Editing a minibinder against the ribonuclease VapC

The starting design is a 74-residue minibinder with two helices, and the modelling cannot say with confidence how it sits on its target, the ribonuclease VapC from Cyanophyceae. The structures and the changes in binding described here are all predicted, not measured.

Target sequence: MTYLLDSNVCIRLINNSSRAVTTRLAAQQPEDIYVSTITQLELYYGAYRSAQHSRNLEILQRFFSQFTIISLEPETARVAGRIRAELAAIGKPIGPNDLQIAAIAVANNLILVTHNVREFNRVNGLLLEDWDQEEA

Starting binder sequence: SKEEELRELLKQFEEMEKELIELFKEVEKAEKSDDKGEEKEEEKEKIINQIEIVIIFLRWMAKRIEKLIREMQQ

Here is the predicted structure of the unmutated complex.
Amino acid sequence: MTYLLDSNVCIRLINNSSRAVTTRLAAQQPEDIYVSTITQLELYYGAYRSAQHSRNLEILQRFFSQFTIISLEPETARVAGRIRAELAAIGKPIGPNDLQIAAIAVANNLILVTHNVREFNRVNGLLLEDWDQEEA
Amino acid sequence: SKEEELRELLKQFEEMEKELIELFKEVEKAEKSDDKGEEKEEEKEKIINQIEIVIIFLRWMAKRIEKLIREMQQ
């Protein structure tokens, strides 16, 4: 099983603020876990806004070095365009960063790990897992 | 040789993991004996949480190195 972590899941891992998320990550193989450059953008933005720029940047660089980094490639842009059009047609658009993350997951057959299931479950062809909820 | 370098690196990560586990236990023990206030407990809890995640990533790095060594033997 190969996974793409969303930005909030990454924050929870960095802070170890969810035992469920941390436990699920520990059970995975490193080569099975991806983080997108979109997530890097969001977390670096947060670091530059913080009072502790240098410290937070160092934490992020070490964190991201643990994962395979994946970006929105030309082929993925076509998938993103389709998803955006489909959601607009039903009047339920998605945020632009979430759109790109969803497109990366769909195009690369990755399961998106997110707690924001309500936002992402509208995307056709997107597999989701919420690691903050243990299934029986 | 590259295999020997990887095995030495693996040994270093395993030693670091053991040291961090002992540090985790020491910090946890000190937290239980402190009756001085909620702010100190919260800071110690953050330290404990950070040590735990570092241990997990060291284990990941060791798994990666072990896989490389096995692939070199095939």
């Amino acid at each position: 099983m190969t996974y793409l972590l969303d930005s909030n899941v990454c924050i929870r891992l960095i802070n170890n603020s969810s035992r469920a998320v941390t436990t699920r990550l520990a059970a995975q193989q490193p080569e099975d876990i991806y983080v997108s450059t979109i997530t890097q953008l969001e977390l670096y933005y947060g670091a530059y806004r913080s009072a502790q720029h240098s410290r937070n940047l160092e934490i992020l660089q070490r964190f991201f070095s643990q994962f395979t980094i994946i970006s929105l490639e030309p082929e993925t842009a076509r998938v993103a365009g389709r998803i955006r059009a489909e959601l607009a047609a039903i009047g339920k658009p998605i945020g632009p960063n979430d759109l790109q993350i969803a497109a990366i997951a769909v195009a690369n057959n990755l399961i998106l790990v997110t707690h924001n299931v309500r936002e992402f479950n509208r995307v056709n062809g997107l597999l989701l897992e919420d690691w903050d909820q243990e299934e029986a | 040789s590259k295999e020997e370098e990887l095995r030495e690196l693996l040994k270093q990560f395993e030693e670091m993991e053991k040291e961090l586990i002992e540090l985790f236990k020491e910090v946890e023990k000190a937290e239980k004996s402190d009756d001085k206030g909620e702010e100190k407990e919260e800071e110690k809890e953050k330290i404990i949480n950070q040590i735990e995640i570092v241990i997990i990533f060291l284990r990941w790095m060791a798994k990666r190195i072990e896989k490389l060594i096995r692939e070199m033997q095939q």

The first trial, Arg64Ala in the binder's second helix, is computed to be unfavorable. A long, positively charged side chain shrinks to a methyl group, but neither version docks reliably, so no particular contact can be blamed.

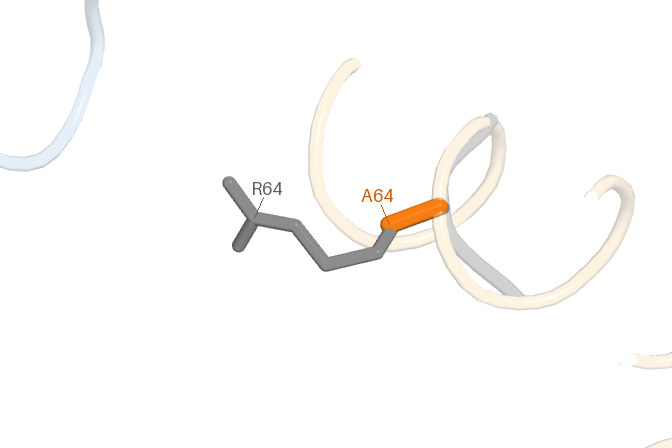
Arg64Ala, with the old binder laid onto the new pose and no target residue near enough to draw; close-ups show old side chains in gray, new ones in orange and target residues in blue. Here and below, any dashes link polar atoms that lie close in one sampled model; the text counts only contacts that most of the models share.

With Phe57Asp+Trp60Leu, on the same helix, predicted affinity decreases. Two aromatic rings give way to a carboxylate and a smaller aliphatic group. That may remove useful hydrophobic surface, though there is no dependable pose to check this against.

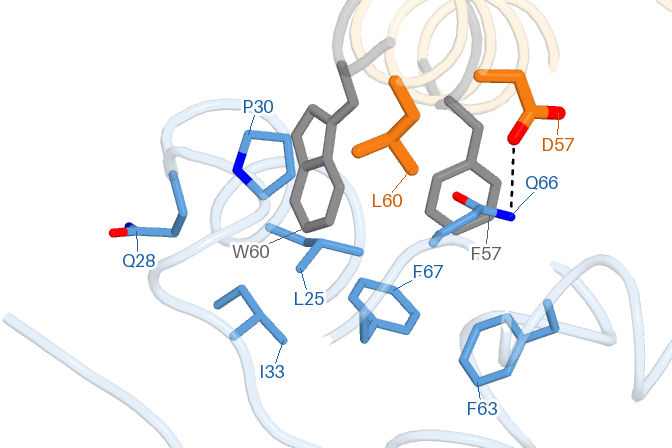
Phe57Asp+Trp60Leu, with target Leu25, Pro30, Ile33, Phe63, Gln66 and Phe67.

Asn49Ile+Ile56Thr is predicted to be harmful. The pair makes one site on the second helix more hydrophobic and another more polar. The binder's placement remains uncertain, and the two effects cannot be separated.

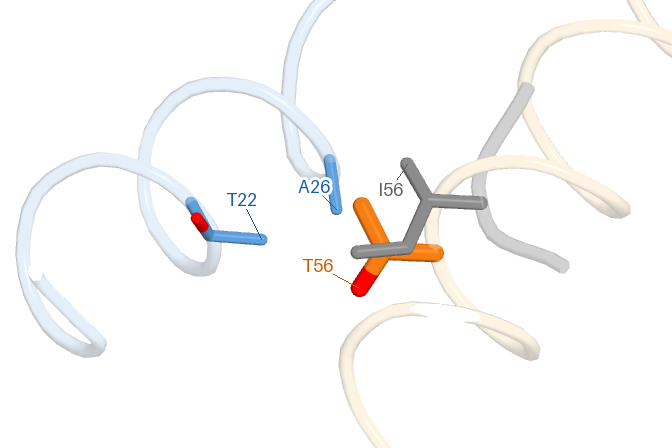
Ile56Thr, with target Thr22 and Ala26.

Next comes Phe57Tyr+Trp60Met, which is computed to be unfavorable. One ring gains a hydroxyl and the other is replaced by a flexible thioether chain. Again there are no trustworthy contacts to interpret, and the starting design remains the current lead.

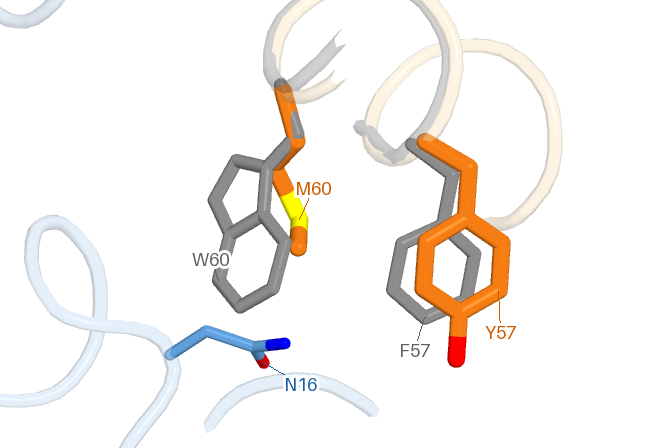
Phe57Tyr+Trp60Met, with the old binder laid onto the new pose and target Asn16 drawn.

With Gln50Arg, in the second helix, predicted affinity increases. The glutamine version has no settled position, whereas the arginine can be placed, just grazing target Ile14. Its length and hydrogen-bonding groups may help locate the helix, but so slight a contact hardly explains the gain. This becomes the current lead.

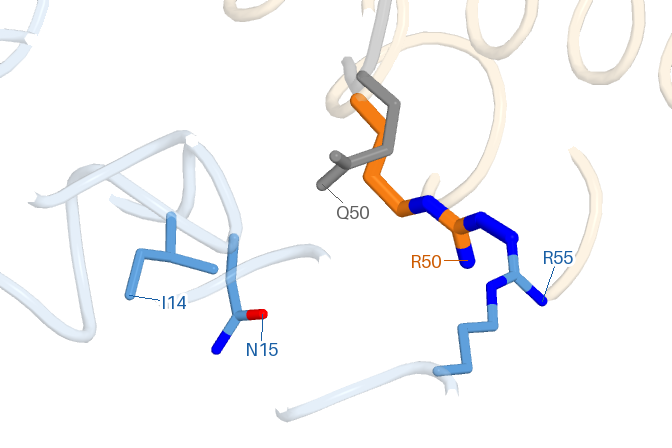
Gln50Arg, with target Ile14, Asn15 and Arg55.

Glu52Leu, two residues along, is computed to be strongly favorable. The glutamate hydrogen-bonds to target Asn16; with leucine the binder shifts, and the new side chain lies against target Arg19 and Thr22. Binder Glu45 gains a salt bridge to target Arg19, and binder Asn49 packs against and hydrogen-bonds to target Thr22. In exchange, binder Glu19 loses its salt bridge to target Arg62, and binder Asn49 and Ile53 give up a backbone hydrogen bond and a packing contact, respectively, with target Asn16. Leucine probably suits the threonine methyl and the arginine's aliphatic stem, allowing a better seat for the whole helix. The edit joins Gln50Arg in the current lead.

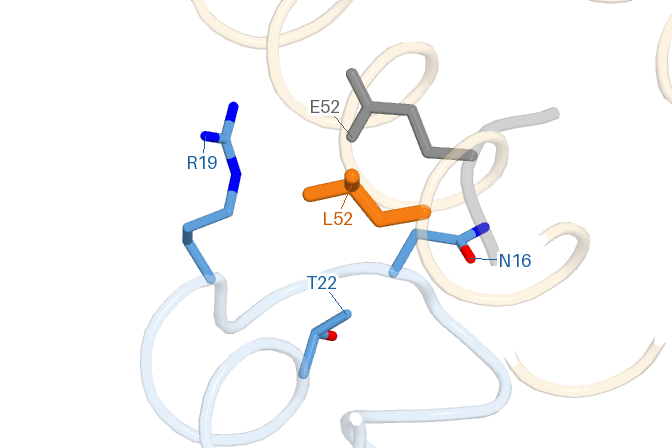
Glu52Leu, with target Asn16, Arg19 and Thr22.

Arg50Thr makes predicted affinity decrease sharply. In the current lead the arginine rests against Asn16 in a target loop, and with threonine the binder can no longer be placed confidently. Since glutamine also leaves the pose unresolved, arginine's reach or charge seems to matter here.

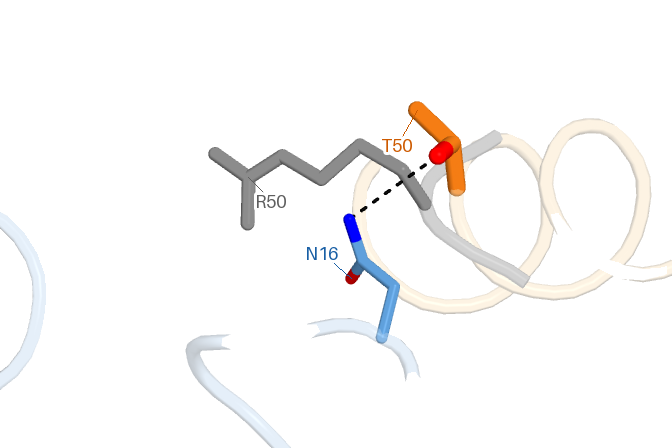
Arg50Thr, with target Asn16.

On the first helix, Glu15Arg is predicted to be harmful. The glutamate forms a salt bridge with target Arg62, while the replacement only leans against it. Trading an attractive pair for two neighboring positive charges is the likely cost.

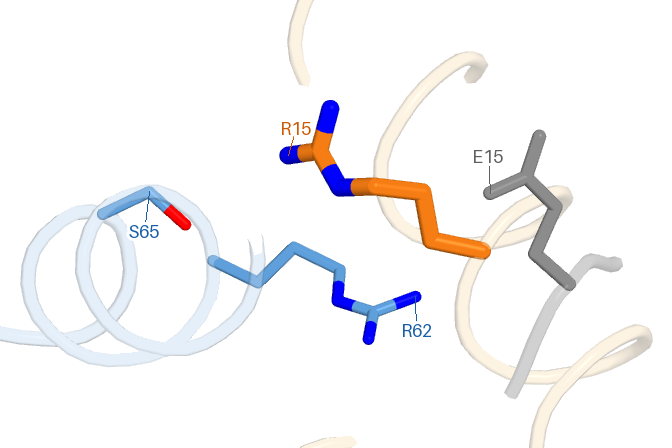
Glu15Arg, with target Arg62 and Ser65.

Ile53Leu+Trp60Asn, back on the second helix, is computed to be very unfavorable. The tryptophan spreads across target Leu25, Gln29, Pro30, Ile33, Gln66 and Phe67 and hydrogen-bonds to the backbone of target Gln28; asparagine keeps only Pro30. Binder Ile53 sits against target Leu13 and Thr22, which the leucine here merely brushes. Other contacts rearrange too, with binder Asn49 leaving target Thr22 for Arg19. Stripping a broad ring from a largely hydrophobic patch is a plausible cause, although this trial does not isolate it.

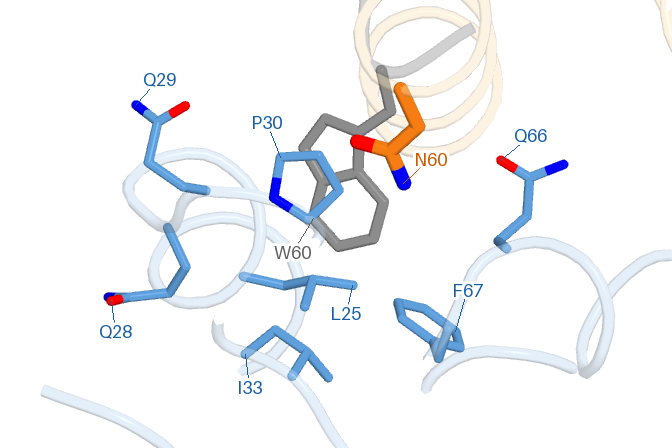
Trp60Asn, with target Leu25, Gln28, Gln29, Pro30, Ile33, Gln66 and Phe67.

Arg59Glu leaves predicted affinity essentially unchanged. The arginine donates a hydrogen bond from the second helix to the backbone of target Ala26, and the glutamate finds no lasting partner. That bond appears to be worth little, perhaps because water can replace it. The current lead keeps its arginine.

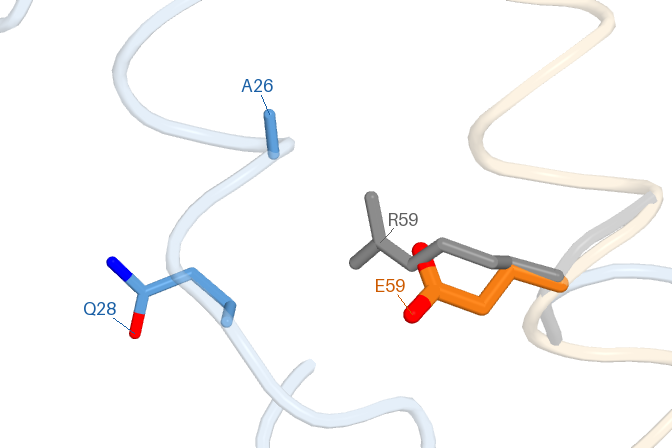
Arg59Glu, with target Ala26 and Gln28.

Asn49Ile+Ile53Leu is predicted to be helpful. Binder Asn49 touches target Asn16 and Thr22, with a hydrogen bond to the latter; isoleucine forfeits the bond but covers both residues along with target Ser18 and Arg19. At binder position 53, leucine keeps the isoleucine's contacts with target Leu13 and Thr22, while binder Leu52 lets go of target Arg19. Broader packing at 49 could account for the gain, but neither edit is tested alone. Each has already appeared in an unfavorable pair, so a poor combination need not condemn both members. Both enter the current lead.

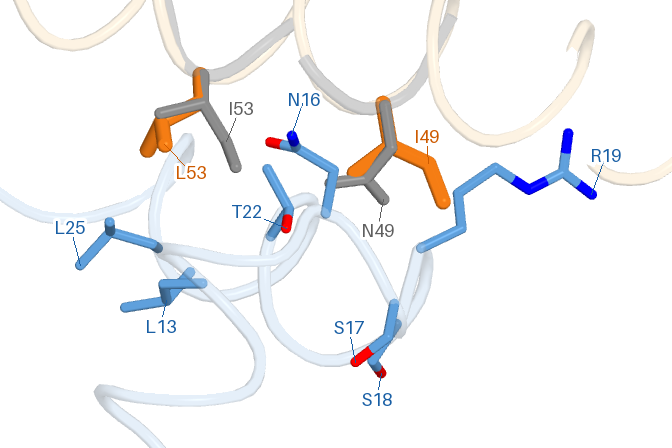
Asn49Ile+Ile53Leu, with target Leu13, Asn16, Ser17, Ser18, Arg19, Thr22 and Leu25.

With Phe57Leu, predicted affinity decreases. The phenylalanine meets target Phe63, Gln66 and Phe67, whereas leucine reaches only Gln66, and binder Trp60 loses its own contact with that glutamine. Hydrophobicity alone seems insufficient: it probably takes a ring's size and shape to engage the two target phenylalanines.

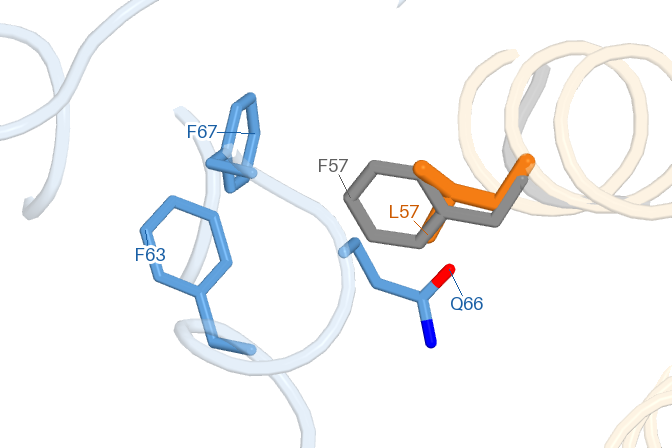
Phe57Leu, with target Phe63, Gln66 and Phe67.

The pair Ile56Thr+Arg64Lys is predicted to be very harmful. The isoleucine lies across Thr22, Leu25 and Ala26 on a target helix, and threonine retains only Ala26. The arginine packs against target Gln66 and hydrogen-bonds to both its side chain and backbone; lysine keeps the backbone bond and rests on target Pro30. New contacts from binder Leu52 to target Ala26 and binder Lys63 to target Gln29 evidently do not compensate. From this trial alone, either edit could be responsible.

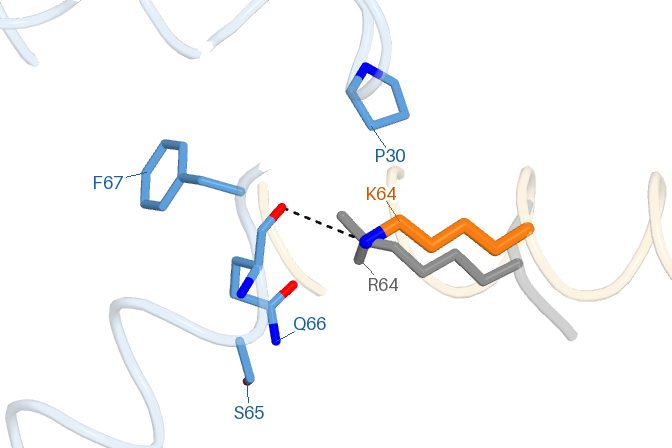
Arg64Lys, with target Pro30, Ser65, Gln66 and Phe67.

Met61Leu, in the second helix, is computed to be about neutral. Both side chains only skim target Gln66. Binder Gln12 gains a hydrogen bond to that glutamine, while binder Arg64 stops packing against it and moves its backbone bond to target Ser65. These look like even trades at the rim of the interface, and the edit is not carried forward.

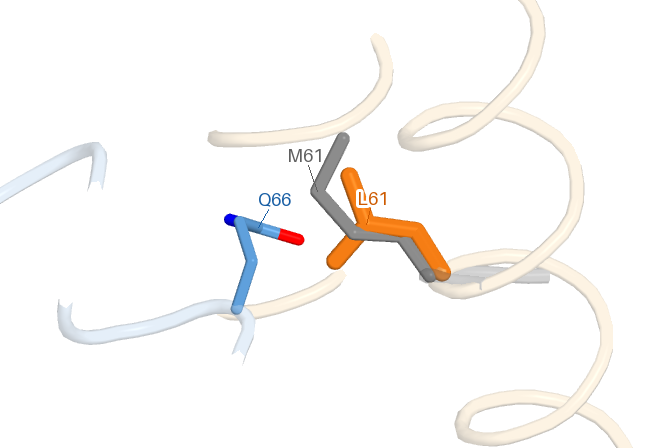
Met61Leu, with target Gln66.

Glu39Lys+Arg64Lys is predicted to be harmless, though no improvement. Binder position 39, early in the second helix, makes no persistent target contact with either charge. At 64, lysine again keeps only the backbone bond of the arginine's interactions with target Gln66, and binder Met61 now settles against that residue. Lysine's tolerance here points to Ile56Thr as the main cause of the large loss with Ile56Thr+Arg64Lys. The current lead stands.

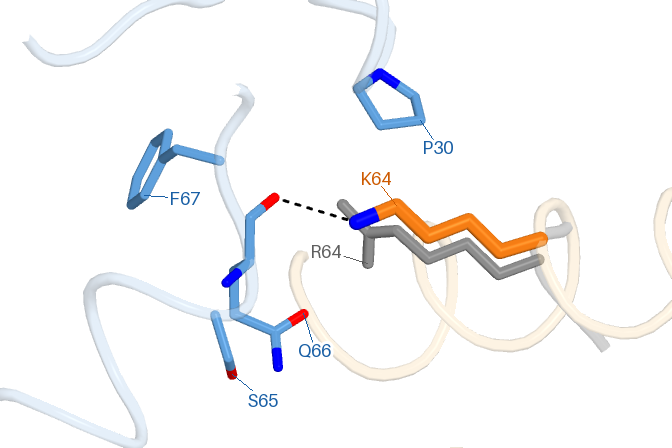
Arg64Lys, shown beside target Pro30, Ser65, Gln66 and Phe67.

With Glu14Ala, on the first helix, predicted affinity holds about level. Neither residue engages the target steadily, which presumably explains why this charge is dispensable while its neighbor, binder Glu15, is sensitive to reversal. The edit is not kept.

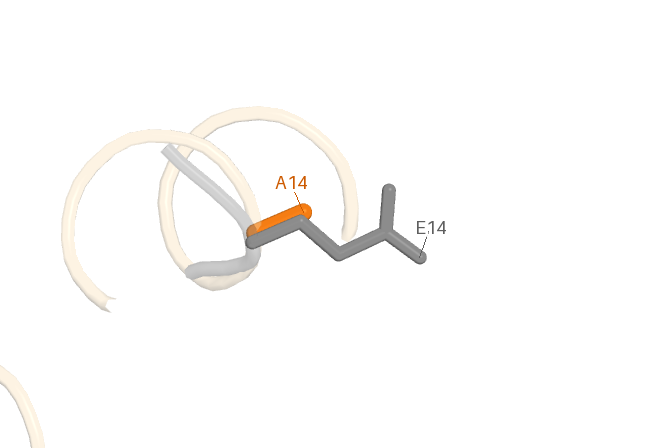
Glu14Ala, with no target residue near enough to draw.

The best design overall carries Asn49Ile+Gln50Arg+Glu52Leu+Ile53Leu. Its predicted binding is far better than that of the starting design, and its interface is modelled with confidence.

Final binder sequence: SKEEELRELLKQFEEMEKELIELFKEVEKAEKSDDKGEEKEEEKEKIIIRILLVIIFLRWMAKRIEKLIREMQQ

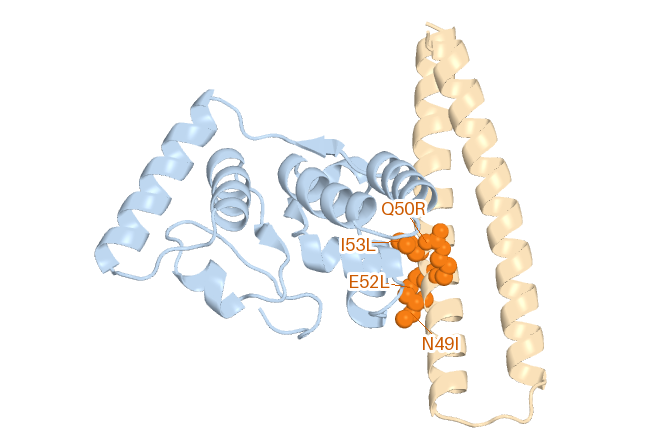
The final complex, with the target in pale blue, the binder in pale orange and side chains that differ from the start as orange spheres.

What the predictions favor on this target is a helix that presents aliphatic side chains followed by aromatic ones. Binder Ile49, Leu52, Leu53 and Ile56 surround target Thr22 and cover neighboring surface between target Leu13 and Ala26. Farther along, binder Phe57 meets target Phe63 and Phe67, and binder Trp60 spans the patch around target Leu25, Pro30 and Ile33. Beside this core, the predictions prefer arginine at binder position 50, against target Asn16, and an acid at 15, opposite target Arg62. The model also shows salt bridges from binder Glu45 to target Arg19 and binder Lys63 to target Glu31, though no trial edits them.

Binder positions 14, 39, 59 and 61 tolerate the replacements tried, and 64 accepts lysine, although alanine there is computed to be unfavorable in the starting design. The changes to avoid, by these predictions, are smaller or more polar residues at 56, 57 and 60, glutamate at 52, a short side chain at 50, and a positive charge facing target Arg62.